User: The target is antibiotic biosynthesis monooxygenase from Paracoccus.

Target sequence: MLPSFMLQGIPVSRDTGMPITVFRSRVHEETRQAYVETGKKMAEIGSRMPGFVLIKTFRADDGEQVTIVEFTSDEHQQAWANHPEHLEARKHGRETWFDEYDISVCEVIRRDKKP

Starting nanobody, numbered sequentially: QVQLQESGGGLVQPGGSLRLSCAASGRDIDYPFMGWFRQAPGKGREFVASIKKSDGSTDYTDSVKGRFTISRDNAKNTMYLQMNNLKPEDTATYYCARIEVRDGPDGYLYRPHWGQGTQVTVSS

Computed backbone of the complex, before any changes:
Amino acid sequence: MLPSFMLQGIPVSRDTGMPITVFRSRVHEETRQAYVETGKKMAEIGSRMPGFVLIKTFRADDGEQVTIVEFTSDEHQQAWANHPEHLEARKHGRETWFDEYDISVCEVIRRDKKP
Amino acid sequence: QVQLQESGGGLVQPGGSLRLSCAASGRDIDYPFMGWFRQAPGKGREFVASIKKSDGSTDYTDSVKGRFTISRDNAKNTMYLQMNNLKPEDTATYYCARIEVRDGPDGYLYRPHWGQGTQVTVSS
Repeated sequence: MLPSFMLQGIPVSRDTGMPITVFRSRVHEETRQAYVETGKKMAEIGSRMPGFVLIKTFRADDGEQVTIVEFTSDEHQQAWANHPEHLEARKHGRETWFDEYDISVCEVIRRDKKP
Repeated sequence: QVQLQESGGGLVQPGGSLRLSCAASGRDIDYPFMGWFRQAPGKGREFVASIKKSDGSTDYTDSVKGRFTISRDNAKNTMYLQMNNLKPEDTATYYCARIEVRDGPDGYLYRPHWGQGTQVTVSS
């Protein structure tokens, strides 16, 4: 099996196969502050978990929220997804915060990074 | 970019003590959280202890509570882990970390920066 950095013409990271979670949502404006604050608490917890790479969230001009979560392996991502406090936050969010959401857990096929 | 260097590891008998140090240099970002993690052979890196820059509050994984103490010296930009009553289960490579946190009107970011690691071996 060839390492992914051997691909012709495009440098690739040894992080190929790494899970990345993309969480897209629209949040009721009245609950947005609570959603953001809970997300920060979850990010603090996640930052202590094995395999944590980063959590980043941002808001598009049209109001869409996007959160990117990176862990080094599927096992570590699953431990994060199933953390008891995270499960409680997800249940609460489904009941109160979101007008809509779409979550994808993706596998990195190719990666090119500027350090 | 922050550069982190751990020191103070070694071989110690059960019940003994070690003090780890983590010196930081070359920094240009704010780190509200600092911490220690460890990794035993064949296992994932796990959280050990953390300290907040803002108020000095600390957190510890259950297996080290009462035995380990995290602290810092802001003048030296150095973080410490005092490890007492060491057990064979504490054997691991210990890594210090600085957690980059950015929080603005458009969102937030949490990202760790790691040191090189220092070995702690507790054997009878």

Model: All structures and binding effects here are computational predictions, not experimental measurements.

User: Is complex formation favoured or disfavoured by editing the binder from Y to T at position 108 and P to F at 112?

Model: Strongly disfavoured, by prediction. In the starting CDR3, Y108 lies against target G39, K40 and T57 and hydrogen bonds to the backbones of G39 and T57, while P112 rests on target F52. The mutant cannot be placed reliably, so the start remains the template, the best design so far.

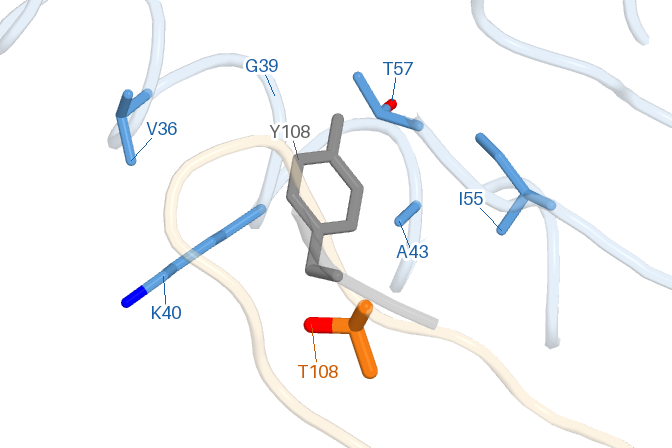
Y to T at 108 near target G39, K40 and T57, with the old side chain gray, the new orange and the target blue. Throughout, dashed lines are the polar contacts of just the one model drawn; the description keeps to bonds found in a majority of the models.

User: Does Y to L at position 110 keep, gain or lose binding?

Model: It is likely to keep it. Leucine preserves the contacts with target A43, E44 and F52 and the backbone bond to I55, and adds S47, though binder Y108 loses some contacts. A ring seems dispensable here. The template stays.

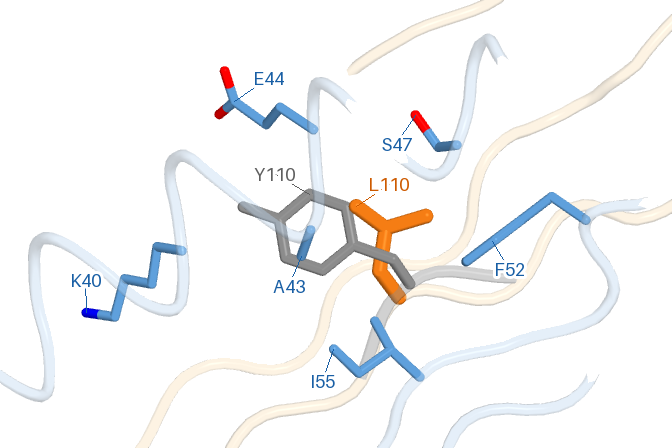
Y to L at 110, with target A43, E44, S47, F52 and I55.

User: True or false: D to Q at position 59 outperforms the template.

Model: False, a near tie is predicted. This CDR2 residue trades its salt bridge with target R48 for a hydrogen bond and close contact, apparently an even exchange. The template keeps D59.

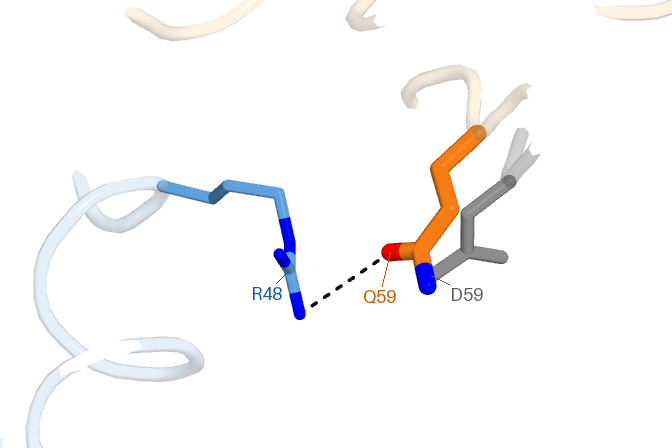
D to Q at 59, with target R48.

User: Which way does binding move with Y to T at position 108 and R to F at 111?

Model: Sharply downward, as modelled. Binder R111 lies against target L54 in the template, but this mutant has no dependable bound structure. Both mutants carrying T108 fare alike, which casts suspicion on losing the tyrosine without isolating it.

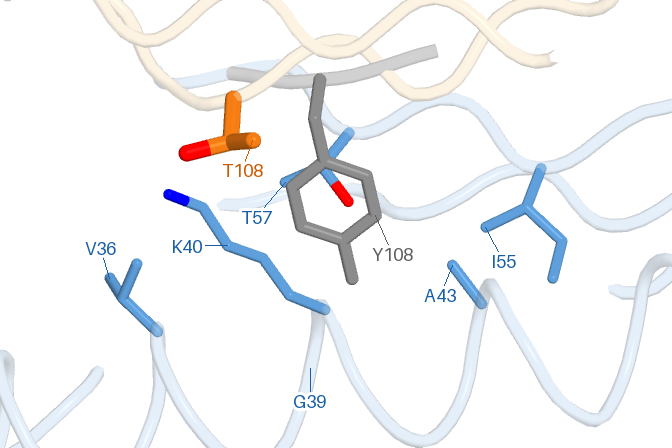
Y to T at 108, with target V36, G39, K40 and T57.

User: Is the complex favoured by S to D at position 50 and L to D at 109?

Model: It is predicted to be disfavoured. Binder position 50 stays at the fringe, near target R48. D109 gains a salt bridge with target K56, but binder R111 now sits near that same positive charge. Repulsion, or the cost of burying new acids, may outweigh the bridge.

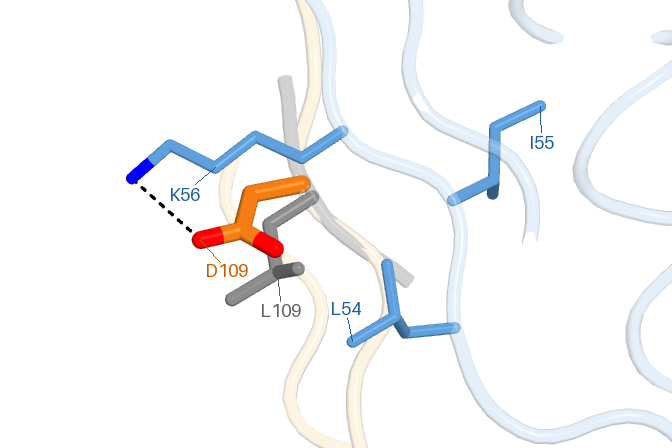
L to D at 109, with target L54, I55 and K56.

User: What happens to binding with P to L at position 32 and D to N at 103?

Model: A large gain is expected, and this becomes the template. In CDR1, L32 reaches target E44, where proline made no steady contact. Binder F33 shifts from E44 to target S47 and R48, and binder I99 also meets S47. N103 still touches target K40 but gives up the salt bridge. A better seating of CDR1 may be responsible, though the edits come together.

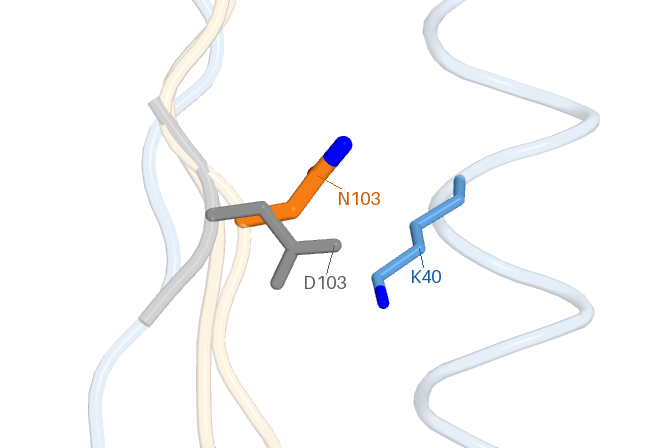
D to N at 103, with target K40.

User: True or false: F to Y at position 33 beats the template.

Model: True, in the predictions, and it is carried forward. Phenylalanine only leans on target S47 and R48, whereas tyrosine hydrogen bonds to both the side chain and backbone of S47. The added hydroxyl seems to suit this polar end of the helix, although binder S50 loses a bond to R48.

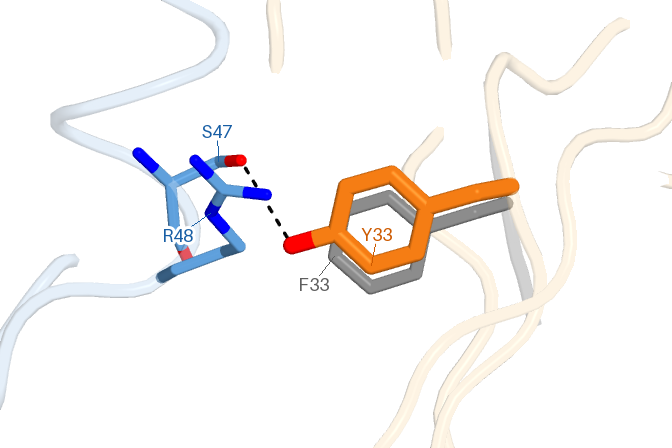
F to Y at 33, with target S47 and R48.

User: In which direction do Y to Q at position 108 and L to I at 109 take binding?

Model: Downward, by prediction. Glutamine keeps the backbone bond to target T57 but loses tyrosine's fit against V36, G39, K40 and T57 and its bond to G39. I109 touches target L54 and K56 as leucine does, so the missing ring is the likelier cause.

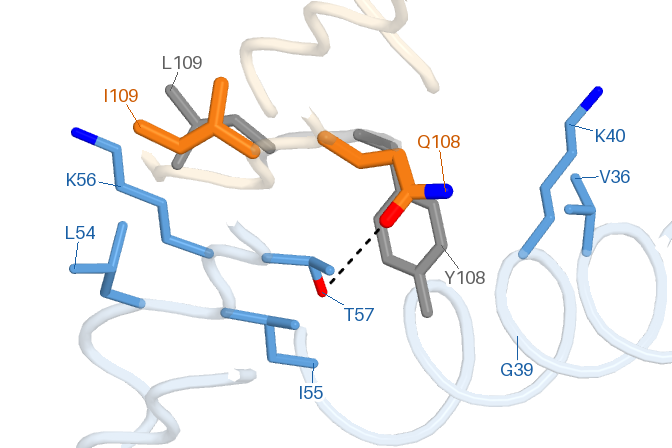
Y to Q at 108 and L to I at 109, with target G39, K40, L54, K56 and T57.

User: Do Y to V at position 108 and P to L at 112 favour the complex?

Model: They are computed to disfavour it heavily. L112 stays on target F52 and gains a backbone bond to V53, but V108 retains only the backbone bond to target T57. Valine is probably too short to span the gap between the target's helix and strand.

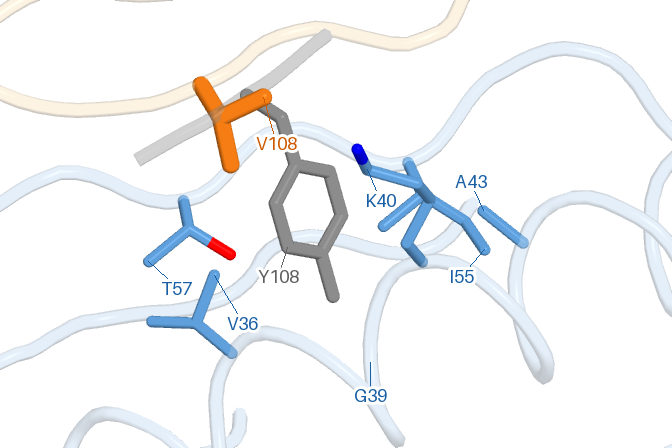
Y to V at 108, with target V36, G39, K40 and T57.

User: Is binding kept with Y to R at position 108 and Y to I at 110?

Model: Much of it is likely to be lost. I110 contacts target A43, F52 and I55, yet R108, despite its length, makes none of tyrosine's side-chain contacts. A flexible cation seems a poor substitute for a flat ring beside target K40, though I110 may contribute.

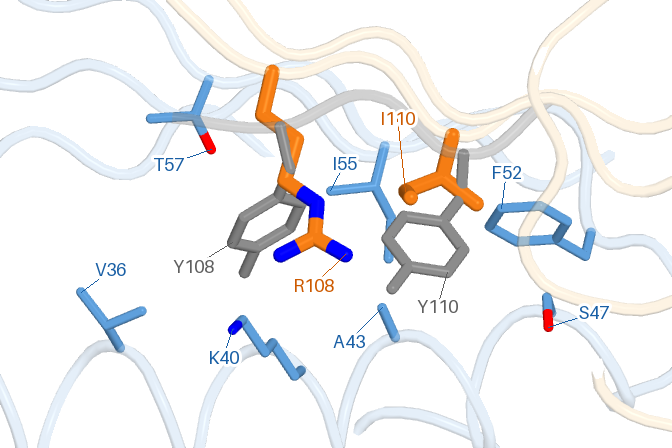
Y to R at 108 and Y to I at 110, with target K40, A43, F52, I55 and T57.

User: True or false: N back to D at position 103 outperforms the template.

Model: False, they are predicted to be about level. Asparagine only grazes target K40 and aspartate restores the salt bridge, while binder D106 loses one with target R32. This suggests L32 drove the earlier gain. The template keeps N103.

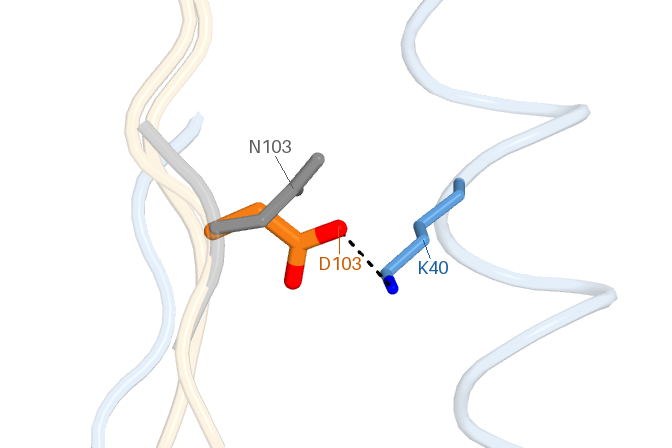
N to D at 103, with target K40.

User: Which way does Y to P at position 108 send binding?

Model: Steeply down, in the model. A backbone bond to target T57 survives, but the contacts with V36, G39 and K40 disappear. This edit stands alone, so it supports the importance of Y108, though proline may also distort the loop.

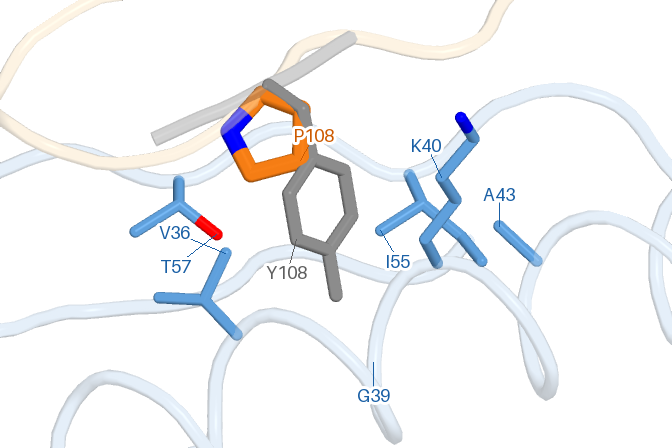
Y to P at 108, with target V36, G39, K40 and T57.

User: Is complex formation helped by Y to R at position 33?

Model: It is predicted to be strongly disfavoured. Arginine forms a salt bridge with target E44, but abandons the hydrogen bonds to S47 and brings a positive charge close to target R48.

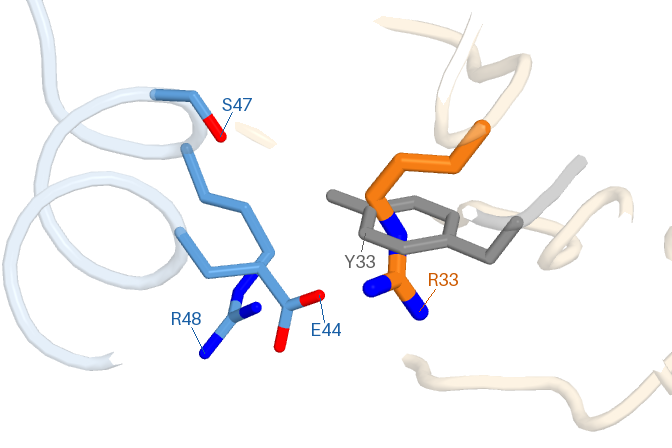
Y to R at 33, with target E44, S47 and R48.

User: Do Y to P at position 33 and L to N at 109 keep, gain or lose binding?

Model: A large loss is expected, with no trustworthy bound arrangement to inspect. The edits remove the hydroxyl that bonds to target S47 and the hydrophobic side chain on target L54 and K56. Either could matter.

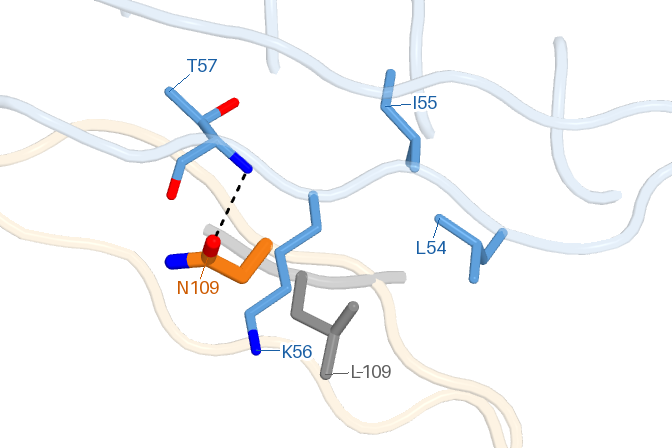
L to N at 109, with target L54, I55, K56 and T57.

User: True or false: L to V at position 109 with Y to A at 110 outperforms the template.

Model: False, it is predicted to fall far short. V109 touches target K56 but no longer L54, and A110 keeps its backbone bond to target I55 but leaves A43. Shrinking both side chains probably leaves this stretch too loosely packed.

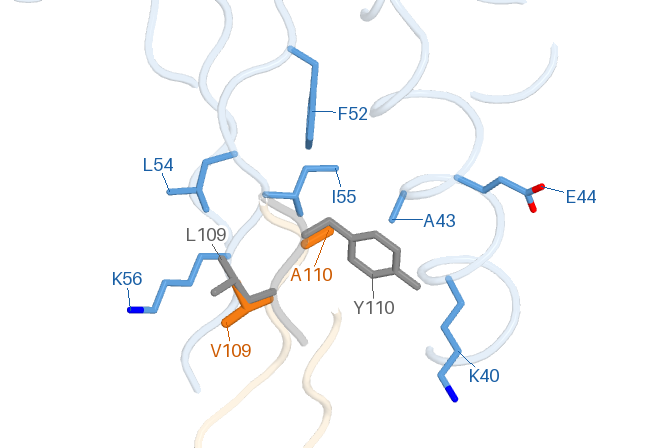
L to V at 109 and Y to A at 110, with target A43, L54, I55 and K56.

User: What direction does binding take with Y to E at position 33?

Model: Far downward, as computed. Glutamate mirrors arginine, pairing with target R48 while crowding the like charge of E44, and it also loses the S47 bonds. With opposite charges flanking this site, a neutral side chain seems to fit best.

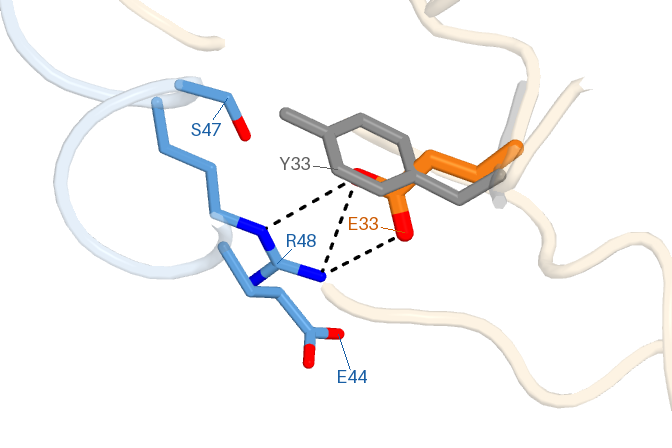
Y to E at 33, with target E44, S47 and R48.

User: Is the complex favoured by G to S at position 107 and L to F at 109?

Model: Favoured, by prediction, and both edits enter the template. Serine settles against target F58, which glycine only brushes. F109 retains the contacts with target L54 and K56, perhaps covering their nonpolar parts more fully. Neither edit can be credited separately.

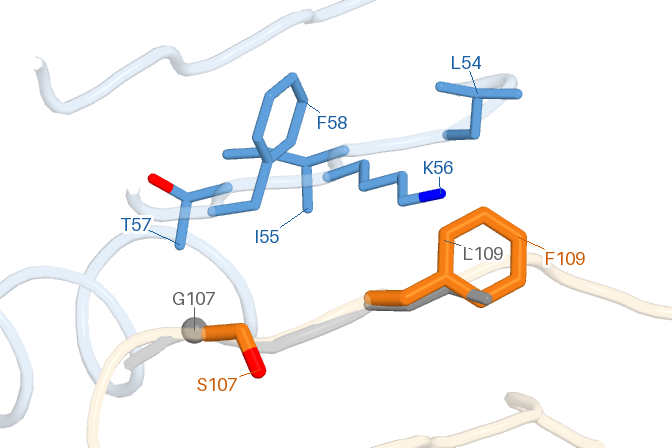
G to S at 107 and L to F at 109, with target L54, K56 and F58.

User: Does R to S at position 111 keep, gain or lose binding?

Model: It is likely to lose some. Arginine only skims target V53 and L54, and serine adds a hydrogen bond to the V53 backbone, so local contacts do not explain the drop. Elsewhere, binder Y108 loses its bond to target G39 and binder D59 fits less closely against target R48.

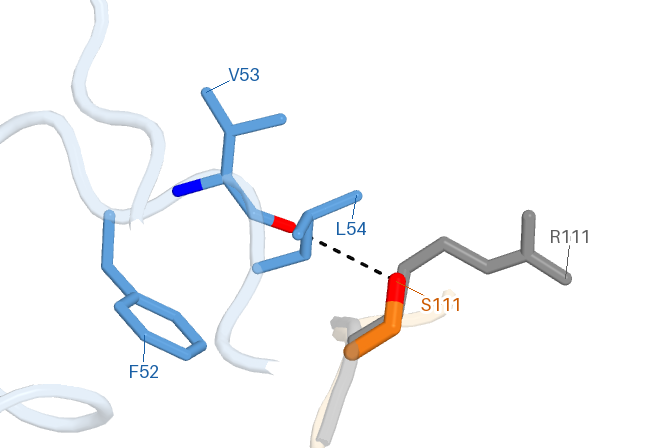
R to S at 111, with target F52, V53 and L54.

User: True or false: Y to F at position 110 outperforms the template.

Model: False, the prediction is roughly a tie. Phenylalanine keeps target A43 and I55, including the backbone bond, and exchanges E44 for K40 and F52. Binder Y108 loses its bond to target G39. The hydroxyl at 110 appears optional, and the template stays.

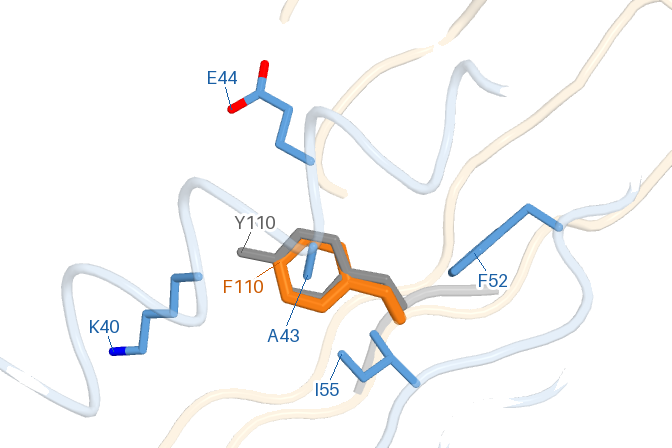
Y to F at 110, with target K40, A43, E44, F52 and I55.

User: Which design is best overall, and what does this target want?

Model: The best carries L32, Y33, N103, S107 and F109. It is predicted to bind far better than the start, with a confidently modelled interface.

Final sequence: QVQLQESGGGLVQPGGSLRLSCAASGRDIDYLYMGWFRQAPGKGREFVASIKKSDGSTDYTDSVKGRFTISRDNAKNTMYLQMNNLKPEDTATYYCARIEVRNGPDSYFYRPHWGQGTQVTVSS

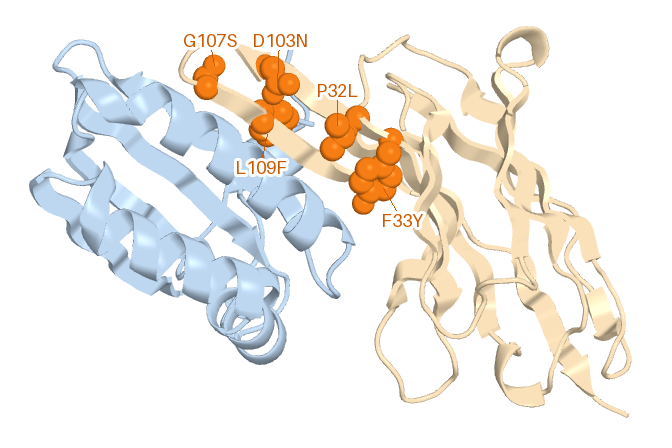
The final complex, target pale blue and binder pale orange, with side chains that differ from the start as orange spheres.

The predictions favour a CDR3 running along the target's strand, with backbone bonds from binder 108 and 110 to target T57 and I55. Keep tyrosine at 108, wedged between that strand and the helix bearing V36, G39 and K40, since every mutant replacing it fares worse. Position 110 accepts tyrosine, phenylalanine or leucine against target A43. F109 over target L54 and K56 is favoured together with S107 on target F58, and R111 is preferred to serine.

Along the helix, the predictions favour binder L32 against target E44 and a neutral Y33 bonding to target S47. Binder 59 can meet target R48 with aspartate or glutamine, and 103 can be asparagine or aspartate. Avoid either charge at 33, shrinking 109 and 110 together, and trading a well-fitted side chain merely to gain a salt bridge.